# Reading mutations in a nanobody against an HPr domain-containing protein

The target is an HPr domain-containing protein from Oscillospiraceae.

Target sequence: MRKEDIPKGIITNMIKAYIRINDLNDIKTLHEAALSCKYDLVVQSVTKILNPKSLMGIFGLGTKKTVSLVAKYDDKRDFLEKFGDLIST

Starting nanobody, numbered sequentially rather than by an antibody scheme: QVQLVESGGGLVQPGGSLRLSCVASGFTFDPSSYYFAGWFRQAPGKEREGLSRILLNYVDKTSYSDSVKGRFTISRDNAKNTVYLQMNSLKPEDTAVYYCARIEANLTGGEKETYWGQGTQVTVSS

Every structure and binding outcome here is a computed prediction, not an experimental measurement.

## Tyrosine 34 to valine

Q: In the binder's CDR1 loop, Tyr34 rests against Leu80 on a target helix. Should tyrosine 34 to valine be considered a downgrade?

A: No, a predicted upgrade, and this mutant becomes the parent sequence. Valine still reaches target Leu80, so a compact hydrophobic side chain may simply fit more comfortably.

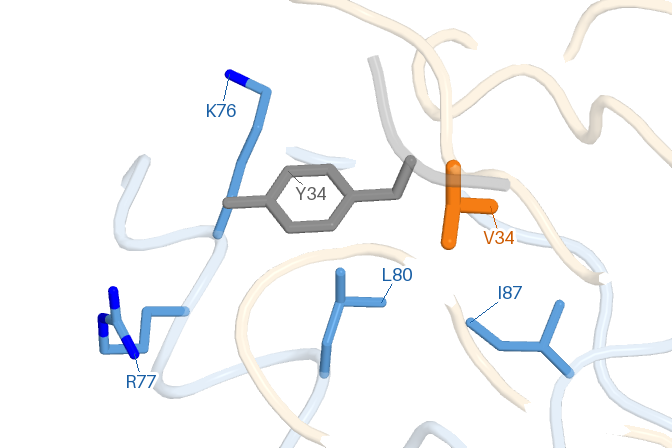
Tyrosine 34 to valine, with the old side chain gray, the new one orange, and target Lys76, Arg77, Leu80 and Ile87 blue. The close-ups each come from a single predicted structure, whose polar contacts are dashed; the text counts only contacts that most of the models share.

## Valine 59 to arginine, lysine 61 to methionine

Q: In CDR2, binder Val59 touches target Glu81. Binder Lys61 contacts target Glu81 and Gly84, hydrogen-bonds to the Glu81 backbone and forms a salt bridge with Asp85. Will valine 59 to arginine with lysine 61 to methionine bind worse?

A: Yes, worse in the prediction, so the parent sequence stays. Arginine pairs with target Glu81, methionine keeps only the Gly84 contact, and binder Asn57 leaves target Leu80. Either mutation could be responsible.

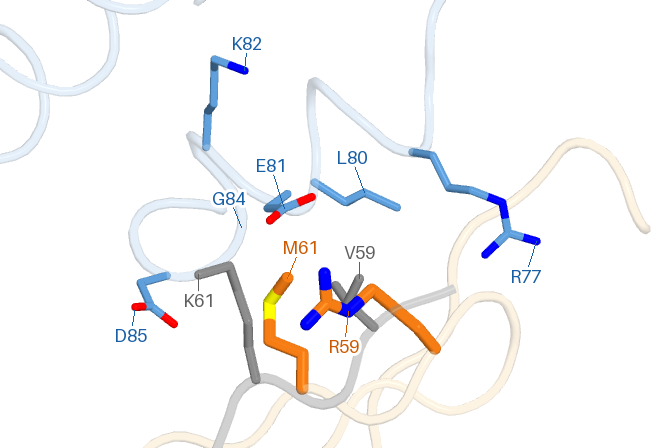
Valine 59 to arginine and lysine 61 to methionine, near target Glu81, Gly84 and Asp85.

## Lysine 112 to threonine

Q: In CDR3, binder Lys112 lies along target Thr89 and hydrogen-bonds to its backbone. How does lysine 112 to threonine affect recognition?

A: Predicted recognition suffers, and the mutation is dropped. Threonine only grazes target Ser88; elsewhere, binder Leu55 gains target Leu80 and binder Lys61 loses target Gly84. Lysine's length and positive charge probably suit Thr89, which ends the modelled target chain.

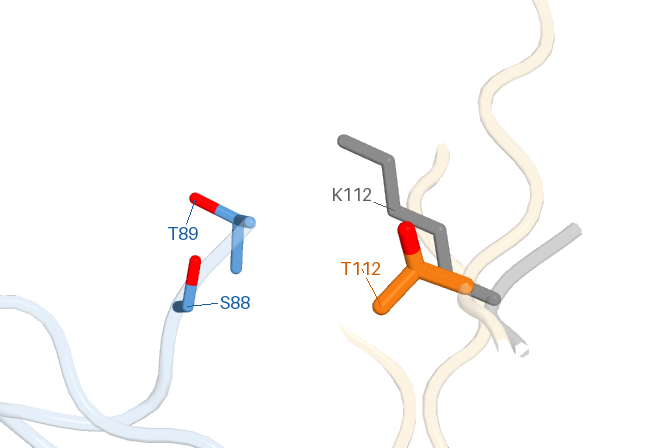
Lysine 112 to threonine, beside target Ser88 and Thr89.

## Leucine 55 to isoleucine

Q: Binder Leu55, in CDR2, hardly reaches target Leu80. Would leucine 55 to isoleucine make a stronger or weaker candidate?

A: Much stronger, by prediction, and it becomes the parent sequence. Isoleucine settles against target Gly84, and binder Val59 gains target Arg77 and Leu80. Binder Asn57, Tyr58 and Lys61 lose contact with target Leu80, Arg77 and Gly84, respectively. Replacing leucine may let the whole loop sit differently along the helix.

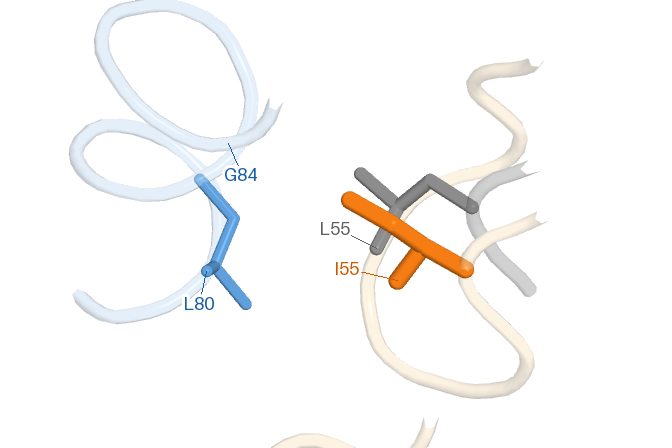
Leucine 55 to isoleucine, beside target Leu80 and Gly84.

## Threonine 108 and glycine 110 to asparagine

Q: In CDR3, binder Thr108 brushes target Ile11 and Lys16, and binder Gly110 brushes target Tyr18. Is changing both threonine 108 and glycine 110 to asparagine a downgrade?

A: Yes, a large predicted downgrade, and neither mutation is kept. Binder Asn108 hydrogen-bonds to the target's Met14 backbone, while Asn110 finds no lasting partner. Binder Tyr58 regains target Arg77, but binder Arg53 loses its bond to the target's Asp85 backbone. A new hydrogen bond does not guarantee a better design.

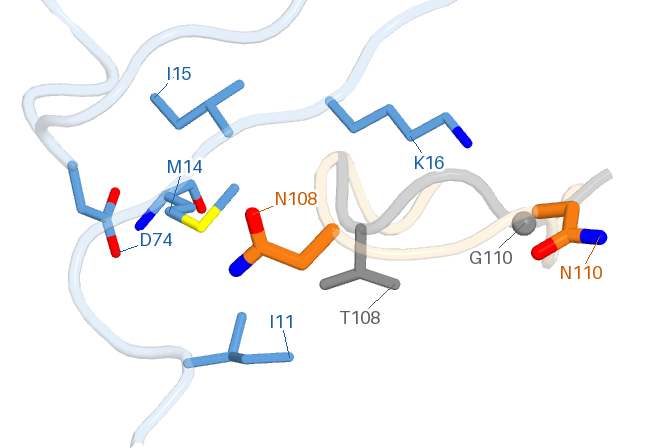
Threonine 108 and glycine 110 to asparagine, near target Ile11, Met14 and Lys16.

## Tyrosine 58 to tryptophan

Q: Binder Tyr58, in CDR2, leans on target Lys76 and Leu80. Is the tyrosine 58 to tryptophan mutant going to bind worse?

A: Yes, it is expected to, so tyrosine stays. Tryptophan keeps both contacts, and its backbone hydrogen-bonds to target Arg77. These contacts do not explain the decline.

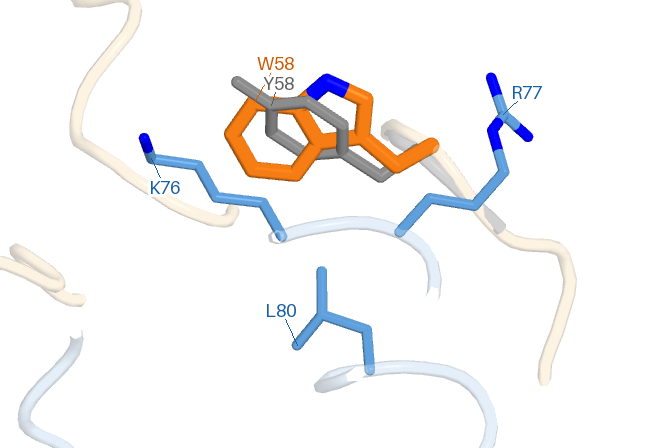
Tyrosine 58 to tryptophan, with target Lys76, Arg77 and Leu80.

## Isoleucine 55 to aspartate

Q: Binder Ile55 sits against target Gly84. What does isoleucine 55 to aspartate do to recognition?

A: Predicted recognition suffers badly, and isoleucine remains. The mutant cannot be placed reliably on the target, so its contacts are unknown. A negative charge may be unwelcome beside a helix carrying target Glu81 and Asp85.

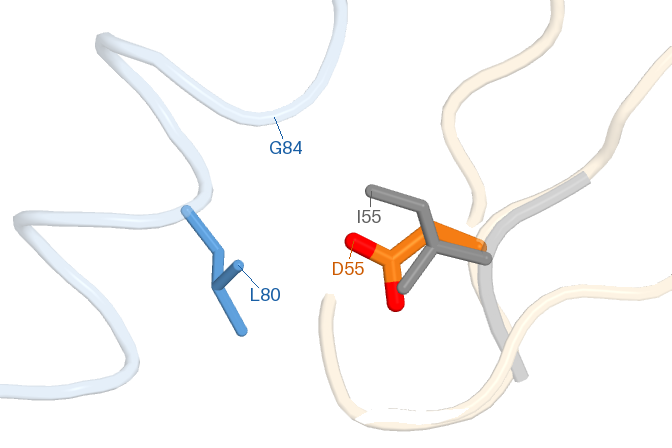
Isoleucine 55 to aspartate, overlaid on the earlier design's pose, with target Leu80 and Gly84.

## Alanine 105 to valine, glycine 109 to threonine

Q: In CDR3, binder Ala105 skims target Ile87, while the binder's Gly109 backbone hydrogen-bonds to target Tyr18 and the Lys16 backbone. Would alanine 105 to valine with glycine 109 to threonine be stronger or weaker?

A: Stronger, the prediction suggests, and both mutations enter the parent sequence. Yet valine has no persistent target contact, and threonine only brushes target Lys16 and Tyr18. The contacts leave the gain unexplained, and neither mutation can be credited alone.

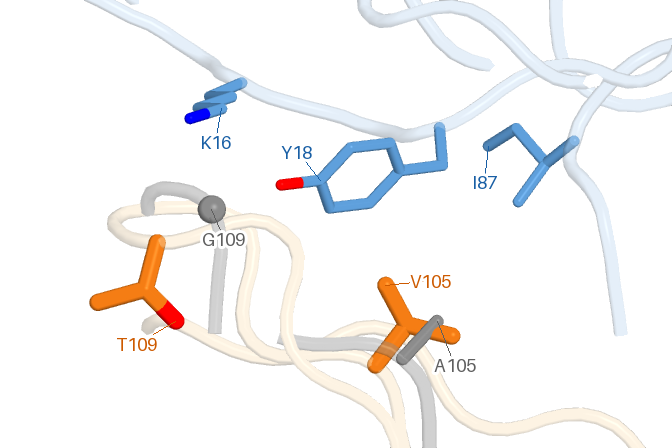
Alanine 105 to valine and glycine 109 to threonine, with target Lys16, Tyr18 and Ile87.

## Lysine 61 to leucine

Q: Binder Lys61 hydrogen-bonds to the target's Glu81 backbone and lies against Asp85, forming a salt bridge. Should lysine 61 to leucine count as a downgrade?

A: No, essentially a lateral move in the prediction, and lysine stays. Leucine trades those interactions for contact with target Gly84. The salt bridge appears dispensable, perhaps because water competes for its charges.

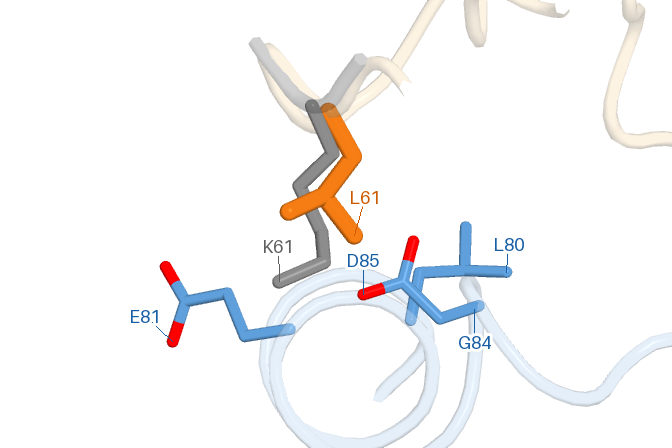
Lysine 61 to leucine, near target Glu81, Gly84 and Asp85.

## Lysine 61 to arginine

Q: Starting again from those contacts with target Glu81 and Asp85, will lysine 61 to arginine bind worse?

A: No, about equally as modelled, and the parent sequence is unchanged. Arginine keeps the backbone hydrogen bond and forms salt bridges with both acidic residues. Extra charge pairing seems to add little here.

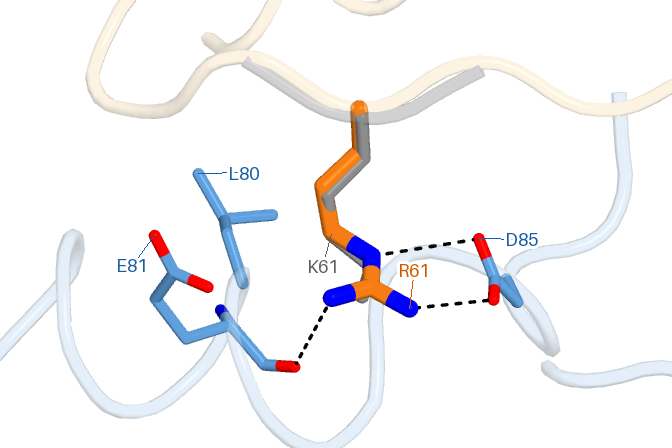
Lysine 61 to arginine, near target Leu80, Glu81 and Asp85.

## Tyrosine 58 to arginine, lysine 61 to leucine

Q: Binder Tyr58 rests on target Lys76 and Leu80, its backbone now bonded to Arg77, while binder Lys61 engages target Glu81 and Asp85. How does tyrosine 58 to arginine with lysine 61 to leucine affect recognition?

A: Modelled recognition suffers, and the pair is set aside. Arginine only grazes target Arg77, which binder Val59 stops touching, and leucine meets target Gly84. Since the leucine mutation alone is neutral, position 58 is the likely cause, plausibly through lost ring packing.

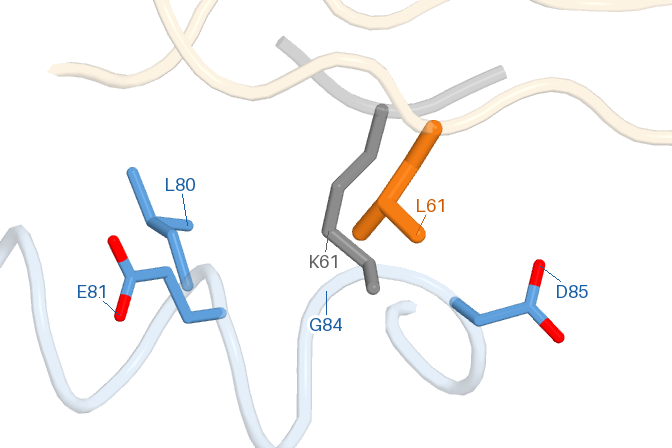
Lysine 61 to leucine in the double mutant, near target Glu81, Gly84 and Asp85.

## Proline 31 to glutamate, phenylalanine 36 to serine

Q: In CDR1, binder Pro31 skims target Lys76, and binder Phe36 presses on target Ile87 and Thr89. Would proline 31 to glutamate with phenylalanine 36 to serine be stronger or weaker?

A: Far weaker, by prediction, so neither is retained. Glutamate still only skims target Lys76, serine scarcely reaches target Thr89, and binder Arg53 loses its hydrogen bond to that threonine. Removing the aromatic ring probably leaves a gap, although losing proline may also matter.

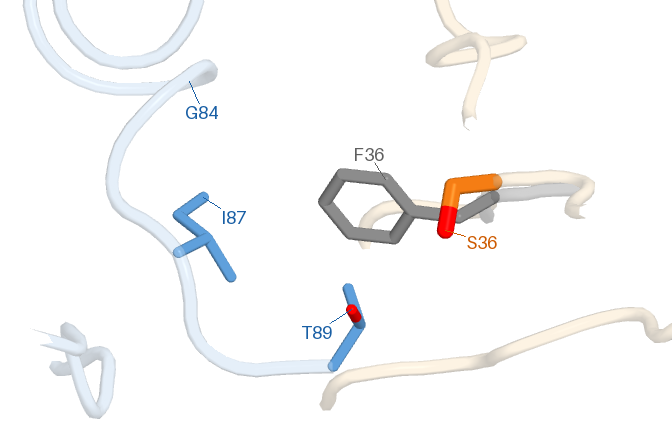
Phenylalanine 36 to serine, with target Gly84, Ile87 and Thr89.

## Asparagine 57 to glycine, glycine 110 to histidine

Q: Binder Asn57, in CDR2, lightly touches target Leu80, and binder Gly110 brushes target Lys16, Ala17 and Tyr18. Is asparagine 57 to glycine with glycine 110 to histidine a downgrade?

A: Yes, a steep predicted downgrade, and the parent sequence stands. The new glycine makes no stable contact. Histidine lies against those target strand residues and hydrogen-bonds to target Ser68, while binder Tyr58 gains packing against target Arg77. Both mutants replacing Gly110 fare badly, hinting that the loop needs glycine's flexibility, but neither isolates it.

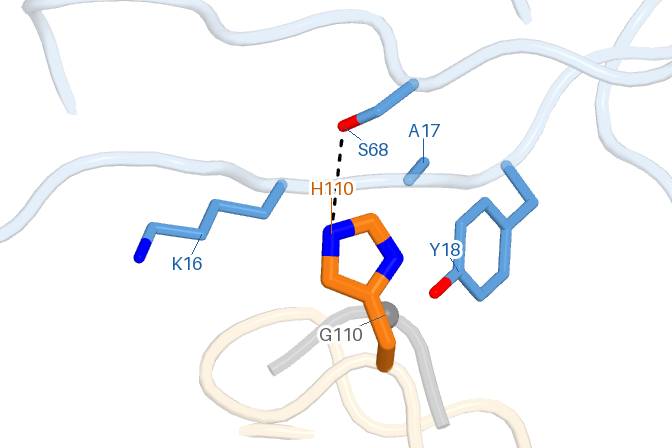
Glycine 110 to histidine, with target Lys16, Ala17, Tyr18 and Ser68.

## Isoleucine 55 to serine

Q: Binder Ile55 still contacts target Gly84. Is isoleucine 55 to serine going to weaken binding?

A: No, predicted binding is about equal, and isoleucine stays. Serine has no lasting target contact, binder Lys61 picks up target Gly84, and binder Arg53 loses its bond to the target's Asp85 backbone. The earlier gain here may therefore owe more to removing leucine than to isoleucine's own packing.

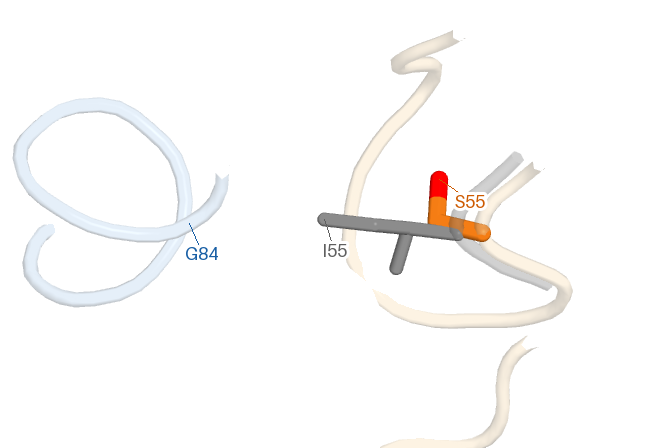
Isoleucine 55 to serine, beside target Gly84.

## Serine 32 to glutamine

Q: Binder Ser32, in CDR1, just reaches target Lys76. What is the effect of serine 32 to glutamine on recognition?

A: Predicted recognition looks essentially the same, and serine is kept. Glutamine's contact with that lysine is equally faint, suggesting a peripheral position.

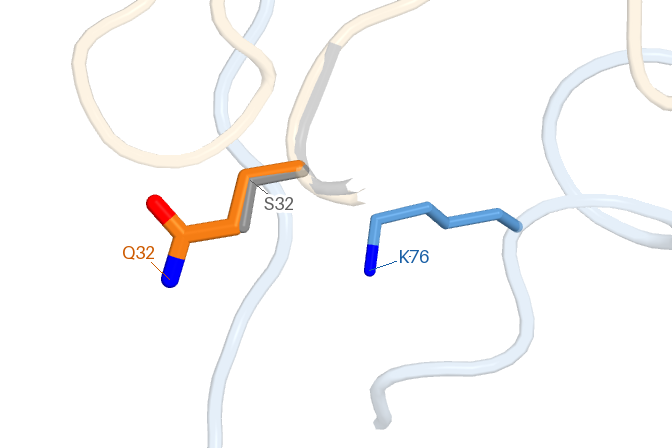
Serine 32 to glutamine, beside target Lys76.

## Asparagine 106 to aspartate

Q: Binder Asn106, in CDR3, makes glancing contact with target Lys16. Would asparagine 106 to aspartate give a stronger or weaker candidate?

A: Neither; it is predicted to be equivalent and is not adopted. Aspartate also only grazes the lysine, apparently too loosely for the opposite charges to help.

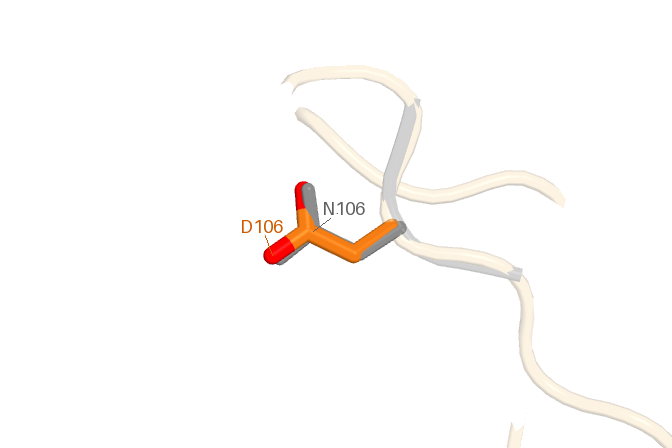
Asparagine 106 to aspartate, with no target residue near enough to draw.

## What this target wants from a binder

The best design carries tyrosine 34 to valine, leucine 55 to isoleucine, alanine 105 to valine and glycine 109 to threonine. It is predicted to be far better than the start, with a confidently modelled interface.

Final sequence: QVQLVESGGGLVQPGGSLRLSCVASGFTFDPSSVYFAGWFRQAPGKEREGLSRIILNYVDKTSYSDSVKGRFTISRDNAKNTVYLQMNSLKPEDTAVYYCARIEVNLTTGEKETYWGQGTQVTVSS

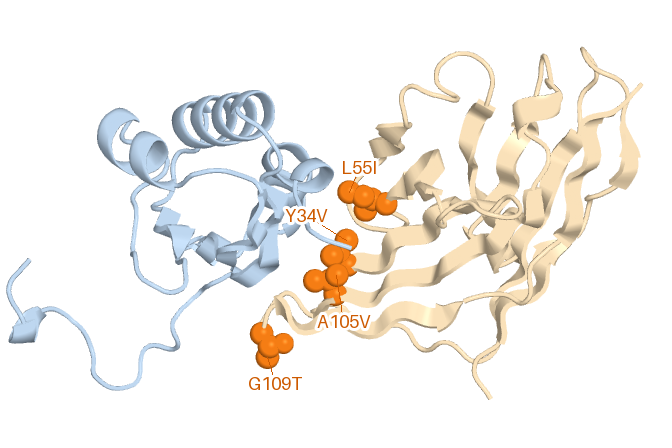
The final complex, with the target pale blue, the binder pale orange and side chains that differ from the start as orange spheres.

Along the target's helical surface from Lys76 to Asp85, the predictions favor compact binder side chains, Val34, Ile55 and Val59, alongside Tyr58, which outperforms tryptophan and apparently arginine. Position 55 tolerates serine, but leucine and aspartate are strongly disfavored. Position 61 accepts lysine, arginine or leucine.

At the target's chain end, they favor long, positive Lys112 and probably aromatic Phe36, which join binder Ile103 around target Thr89. Binder Arg53 hydrogen-bonds to that threonine and to the target backbone at Gly84, Asp85 and Ile87. Hydrophobic binder Leu107 contacts target Ile15 and Lys76 and pairs backbones with Lys16. Arg53, Ile103 and Leu107 are never mutated, so their importance is inferred from contacts alone.

The predictions also favor keeping binder Val105 and Thr109 together and, tentatively, leaving Gly110 alone. They argue against choosing mutations merely for extra hydrogen bonds or salt bridges, since the mutants that add them at the mutated position do no better, and often worse.